The target was a DUF2489 domain-containing protein from Gammaproteobacteria, possibly represented here by a single domain. Its binding site was a largely helical surface, with nonpolar side chains set among charged ones. The starting binder was an 88-residue miniprotein. All structures and binding effects described here were predicted by computation, and none was measured in a laboratory.

Target sequence: MNASERKNITNLAQKIIDGSINIIEGCRQISSLKIEKEMRDNSDFLIIRGFESETDEYPLGIVRKNYNQESLRKLDKEIMTYLNESKPVILEACKNLIKKYGNSNV

Starting binder sequence: MKDYEKMSREELLEELKEYLREVVEDEEELEKAIEVLERYPREALKRAYIAVLRLKQRKPNPSFEDIASVILFALEKYKERERKKEKQ

Modelled complex:
Amino acid sequence: MNASERKNITNLAQKIIDGSINIIEGCRQISSLKIEKEMRDNSDFLIIRGFESETDEYPLGIVRKNYNQESLRKLDKEIMTYLNESKPVILEACKNLIKKYGNSNV
Amino acid sequence: MKDYEKMSREELLEELKEYLREVVEDEEELEKAIEVLERYPREALKRAYIAVLRLKQRKPNPSFEDIASVILFALEKYKERERKKEKQ
């Protein structure tokens, strides 16, 4: 895996940890990265992909305008409970990715 | 028609093994994945099974990465729930 790919992963992981990106959006971006087989087998990456798979349909950004307000409120309430359970797992996976890929300067 | 609330640990484990067999070509990789699953109690395997069932509703032909990702995520959520219980 080249230095650019490592930087992309660790930058996104750090943004999730810092709260500077929405956790669902951050995991969507990590999951969309083209990765090599060695990264594909990484358990922390797989955990993030599992979360992304289960949150794929949750509306973020401009698409929220397609929903009525009551529907959004119900969806937001449901996702909040799910996120409270999931967030510690995702933050740990992000920390592990930074640890594994963030120390290379080459 | 399976009611996962009434399935035994062994039934849940066998169902998860079958899903993995459908997508894993390398016997050594399959055996390692099964070995990991065998270490978990019934409640964890039930959570993983439910996650796979929901995945297949969304994606009829999931890849190994798809199945492994939802299983691992479910197992990690189980471990986090157990850690919270120990704080109490």

Helix 4 of the binder supplied most of the starting interface. Its F73 packed against target G50, F51, E54, Y82, S86 and V89, while L72 lay against target S43 and L46. Binder E65, D66, K77 and R81 formed salt bridges with target R40, R49, E54 and E85, respectively. From helix 3, binder R58 hydrogen-bonded to target S53. Each step made substitutions in the best design so far, called the baseline, and was compared with it.

Step 1, E65P + F73T, was predicted to be severely damaging. Binder P65 still touched target R40 but could not form a salt bridge, and proline fits poorly in most helical positions. T73 hydrogen-bonded to the backbone of target I47, which probably did not compensate for the lost aromatic packing.

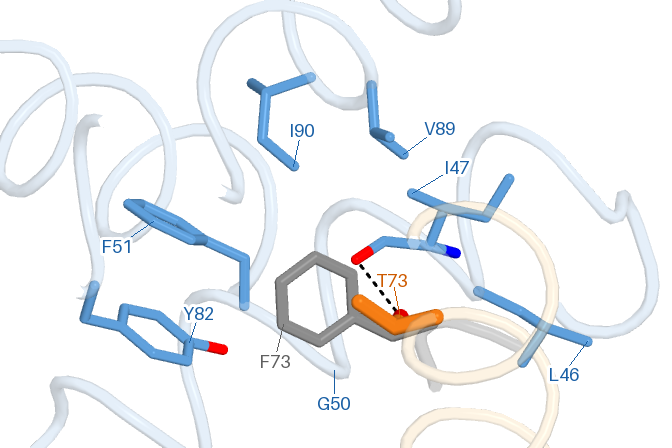
F73T near target I47, G50, F51 and Y82, with the old side chain gray, the new one orange and target residues blue. In every panel, a dashed line is a polar contact in that particular model; a bond that most other predictions lack is treated as absent in the text.

In step 2, R58S + F73W was predicted to weaken binding greatly. No reliable binding arrangement emerged, so contacts could not explain the result. The pair shortened the binder side chain that had reached target S53 and enlarged the ring beside target F51.

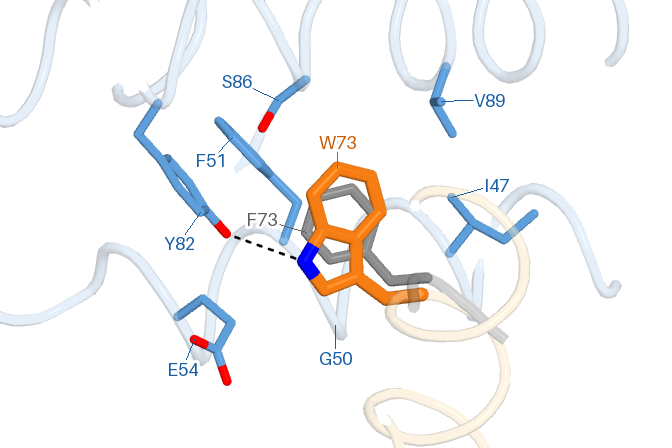
F73W with target G50, F51, Y82 and V89.

Step 3, V70Q + F73W, gave a much poorer predicted binder. W73 packed broadly and hydrogen-bonded to target E54 and Y82. Q70 bonded to the backbone of target G50, which valine had only grazed, while binder R58 lost its bond to the backbone of target S53. The larger residues may have crowded the interface despite their added contacts.

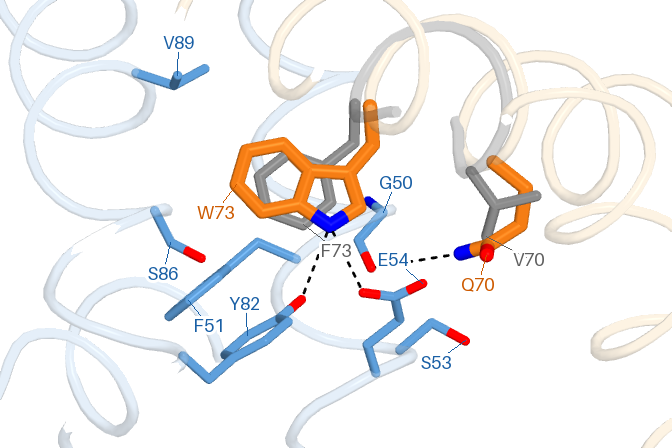
F73W and V70Q with target G50, S53, E54 and Y82.

V70N + F73G, in step 4, was also predicted to be highly damaging, and the binder could not be placed with confidence. Glycine removed the ring altogether, and both new residues are poor helix formers, so packing and helix stability may each have suffered.

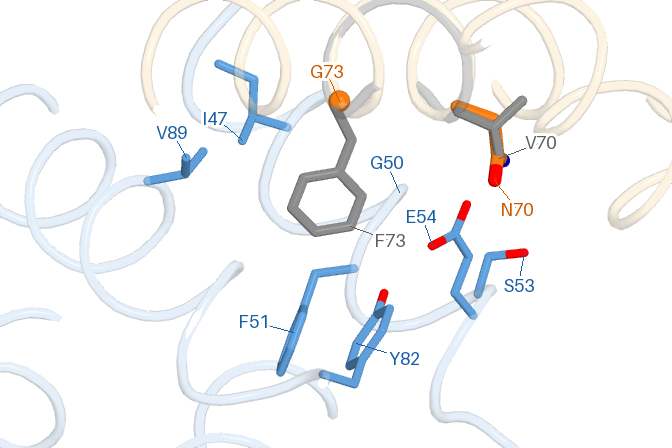
F73G and V70N near target G50, F51, S53 and Y82, with the variant laid onto the earlier design's pose.

Step 5, L72M + K77L, was predicted to strengthen binding. M72 kept the contact with target L46 but lost that with S43. L77 still packed against target E85 and gave up the lysine's salt bridge to target E54, which now paired with binder R54 and R58. Binder F64 also gained packing against target R40. The arginines may have made the lysine's charge dispensable, although neither substitution was tested alone. This design became the baseline.

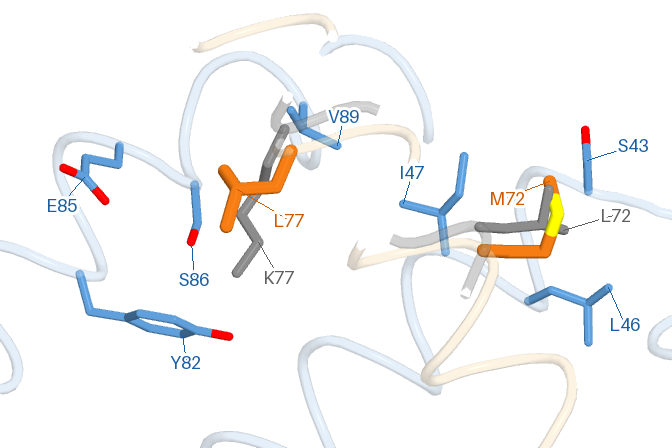
K77L and L72M with target S43, L46, E85 and S86.

In step 6, S69R + F73L was predicted to weaken binding sharply. No dependable model of the complex was obtained. Binder S69 had sat against target L46 and R49, where an arginine would plausibly add both crowding and charge repulsion, while leucine offered less packing surface than F73.

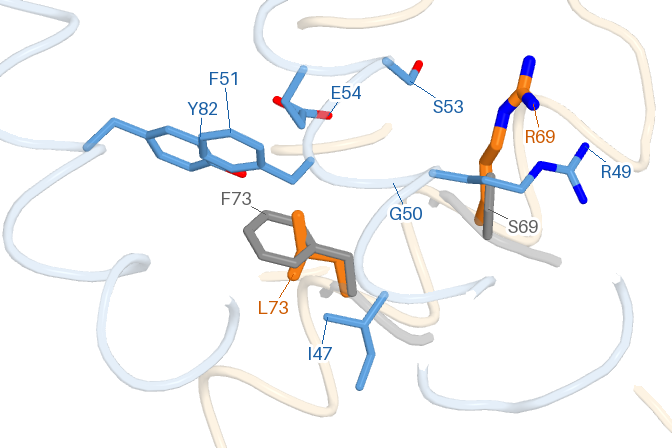
F73L and S69R with target R49, G50, F51 and Y82.

Step 7, R58T + V70D, produced a far poorer predicted binder. T58 held no stable contact, giving up the hydrogen bonds to target S53 and the salt bridge to E54. D70 bonded to target S53 but brought a negative charge close to E54. An attraction to that glutamate had thus been exchanged for a likely repulsion.

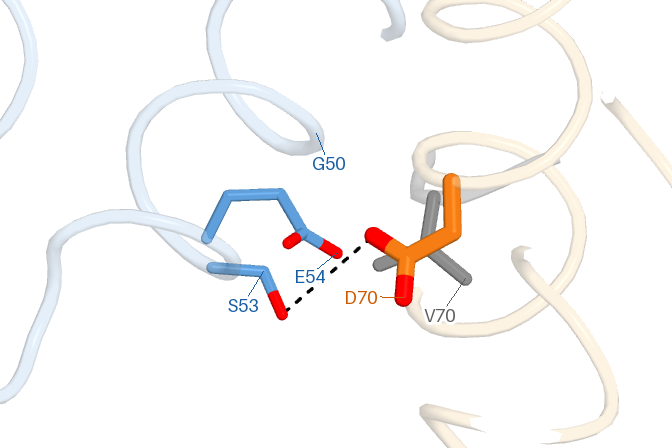
V70D with target G50, S53 and E54.

For step 8, V70M + E76D was predicted to be very damaging. M70 packed against target G50 and E54, and the salt bridge from binder R58 to E54 disappeared. D76 still touched target I47. Methionine may have intruded on a tight space, and aspartate favors helices less than glutamate does.

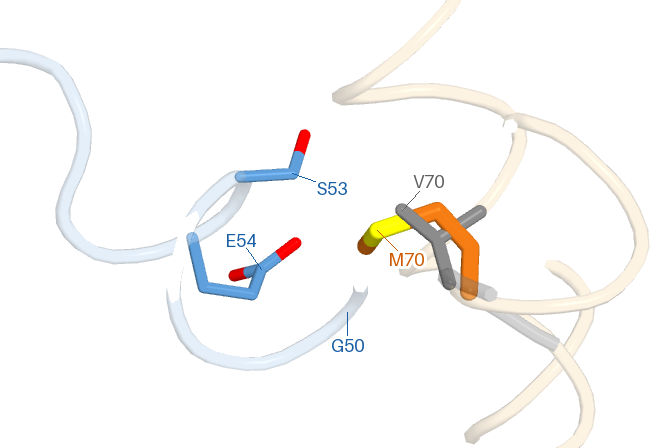
V70M with target G50, S53 and E54.

Step 9, D66E + S69G, was predicted to be advantageous. The longer E66 kept the salt bridge to target R49 and added packing against it. G69 only brushed target L46 and G50, where serine had packed against L46 and R49. Binder R58 switched its salt bridge from target E54 to D56, and binder E65 gained packing on target M39 and no longer sat close to the like-charged E36. Glycine usually destabilizes a helix, but here it may have let the helices fit together more comfortably. Both substitutions were carried into the new baseline.

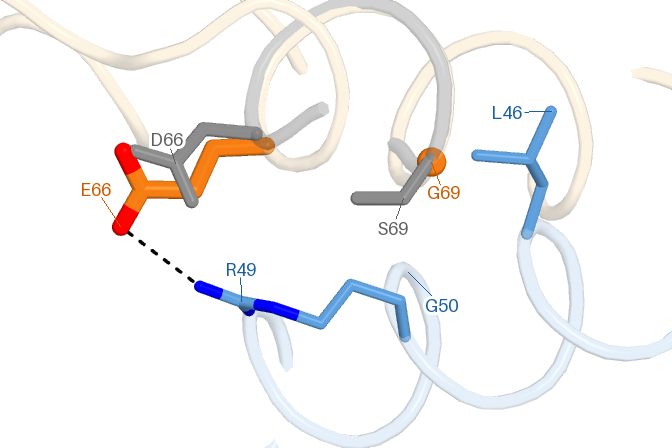
S69G and D66E with target L46, R49 and G50.

K59E + F73P, in step 10, was predicted to weaken binding. The substitution at binder loop position 59 removed a positive charge near target R49, but the glutamate found no lasting partner. The binder adopted a different pose, with P73 against target L46 and R49. Loss of the ring and distortion of helix 4 were plausible causes.

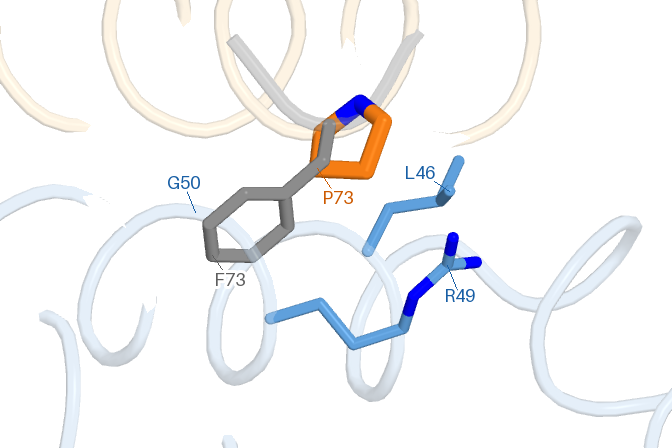
F73P with target L46, R49 and G50, with the old binder laid onto the new pose.

Step 11, R54K + R58T, was predicted to be tolerated, and the baseline was retained. K54 lost the arginine's salt bridge to target E54. T58 merely grazed target E57, without the former links to S53 and D56, while binder E65 regained a salt bridge to target R40. The helix 3 arginines therefore seemed dispensable here, which suggested that V70D had been the larger problem in step 7.

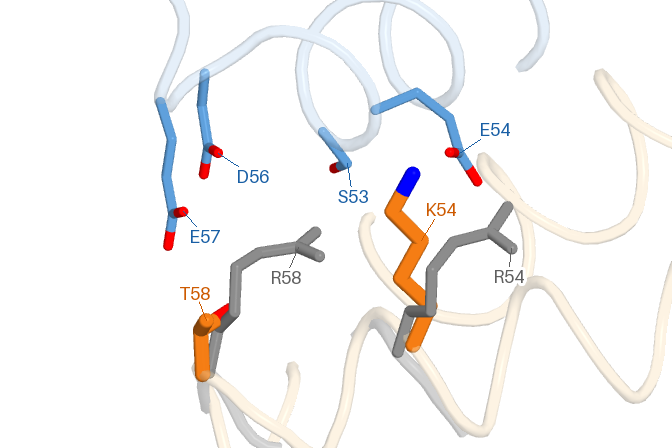
R58T and R54K with target S53, E54, D56 and E57.

In step 12, L55S + V70Q gave a much poorer predicted binder. S55 lost a marginal contact with target S53, and Q70, like valine, hardly touched target G50, S53 and E54. These small interface changes did not explain the result. Replacing two nonpolar residues with polar ones may have disturbed the binder's own packing.

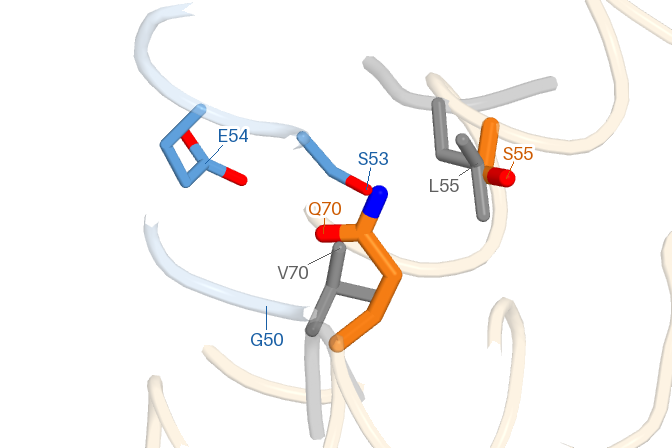
V70Q and L55S with target G50, S53 and E54.

Step 13, G69A + L77F, was predicted to weaken binding substantially. A69 packed against target L46 and R49, and F77 reached target S86 as well as E85. However, binder E29 and F64 lost their contacts with target R40, and binder R58 lost its salt bridge to target D56. The added bulk may have shifted the binder across the site.

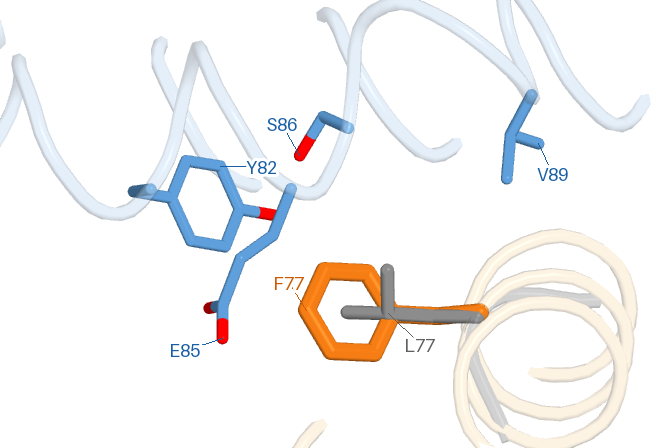
L77F with target Y82, E85, S86 and V89.

F73L + E76F, in step 14, left predicted binding about the same and was not kept. L73 packed only against target G50 and F51, and F76 retained target I47 but lost V89. Binder M72 gained target S43 and I47, and binder L77 gained target S86. This neighboring packing may have offset the smaller residue at position 73.

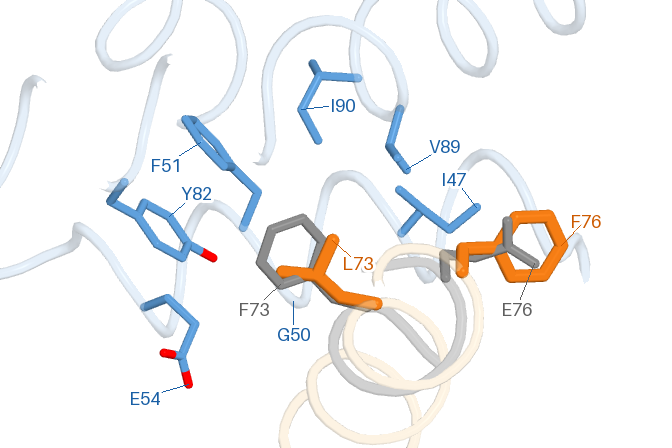
F73L and E76F with target I47, G50, F51 and V89.

Step 15, R58E + M72W, was predicted to be tolerated, leaving the baseline unchanged. E58 put a negative charge near target D56 and E57, while W72 packed against target S43 as well as L46. Binder E65 also formed a salt bridge with target R40. Either these gains balanced the repulsion, or the charge at position 58 mattered little.

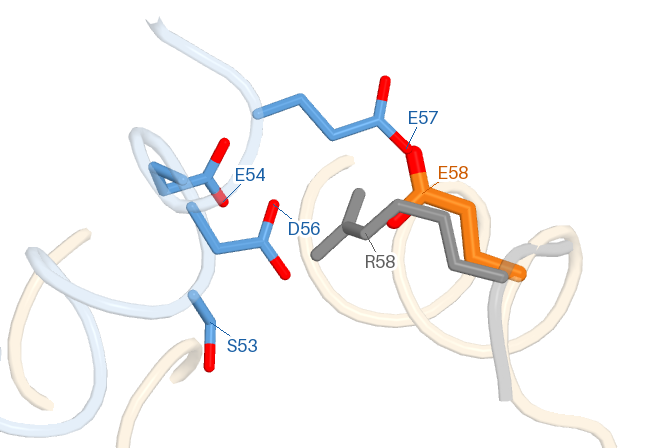
R58E with target S53, E54, D56 and E57.

In step 16, F73H + E76L was predicted to be strongly damaging. H73 kept target G50, F51 and Y82 and hydrogen-bonded to Y82, but no longer packed against E54, S86, V89 or I90. L76 touched target I47 and V89, as glutamate had. Because leucine at 73 had been tolerated in step 14 with even less packing, histidine's polarity was a likelier cause than its size.

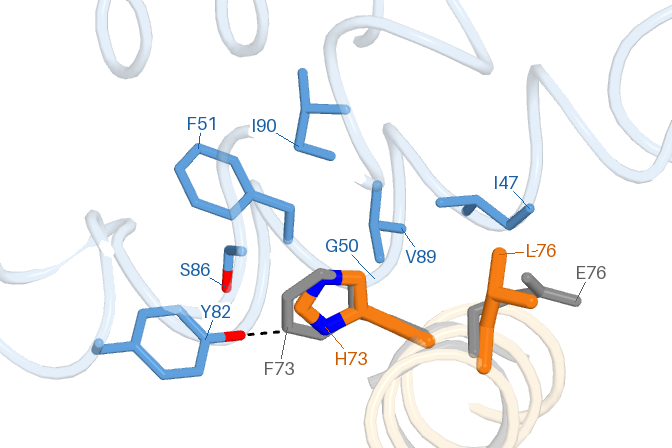
F73H and E76L with target I47, F51, Y82 and V89.

Step 17, G69A + E80N, yielded a poorer predicted binder. The shorter N80 kept target V89 but lost P88. A69 again packed against target L46 and R49, and the contacts of binder F64 with target R40 and binder R58 with target D56 again disappeared. The recurrence suggested that even a methyl group at 69 altered how the helix sat.

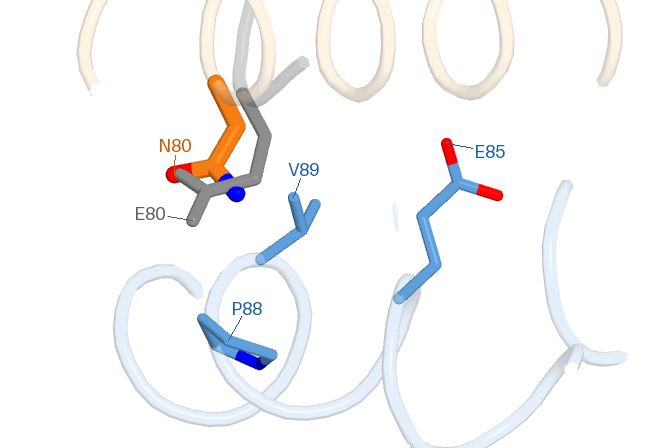
E80N with target E85, P88 and V89.

A68Q + L77E, in step 18, was predicted to be tolerated but was not adopted. Q68 packed against target L46, as alanine had. E77 replaced packing on target E85 with an unfavorable pairing of like charges, perhaps offset by a restored salt bridge between binder E65 and target R40.

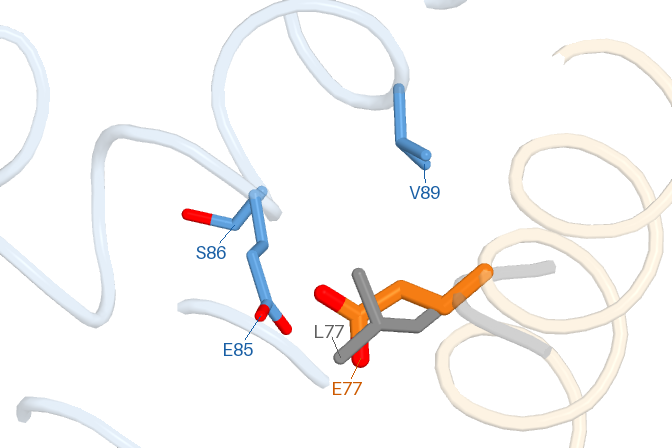
L77E with target E85, S86 and V89.

The best design overall was that of step 9, carrying D66E + S69G + L72M + K77L. It was a better predicted binder than the starting design, and its interface was modelled with confidence.

Final binder sequence: MKDYEKMSREELLEELKEYLREVVEDEEELEKAIEVLERYPREALKRAYIAVLRLKQRKPNPSFEEIAGVIMFALELYKERERKKEKQ

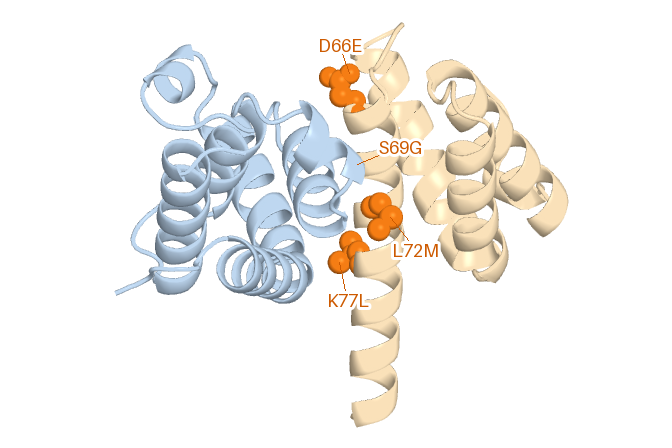
The final complex, with the target pale blue, the binder pale orange and the side chains that differ from the start as orange spheres.

Taken together, the predictions favored an interface carried by binder helix 4, although the paired substitutions left individual contributions uncertain. Position 73 suited a nonpolar side chain against target G50, F51, Y82 and V89. Phenylalanine was preferred, leucine was tolerated only alongside E76F, and designs with tryptophan, glycine, proline, threonine or histidine there fared worse. The stretch facing target L46, R49 and G50 appeared to leave little room, favoring glycine at 69 and valine at 70. Every design that replaced V70 was a much poorer predicted binder.

Around this center, the predictions favored glutamate at binder position 66 against target R49, methionine at 72 against L46, and leucine at 77 against E85. They also supported keeping the long glutamates at 76 and 80, which lay over target I47, P88 and V89. The helix 3 arginines suited the acidic edge at target E54, D56 and E57, but appeared replaceable. The changes to avoid were added bulk at 69, polar or longer residues at 70, and loss of nonpolar packing at 73, even when the replacement offered a new hydrogen bond.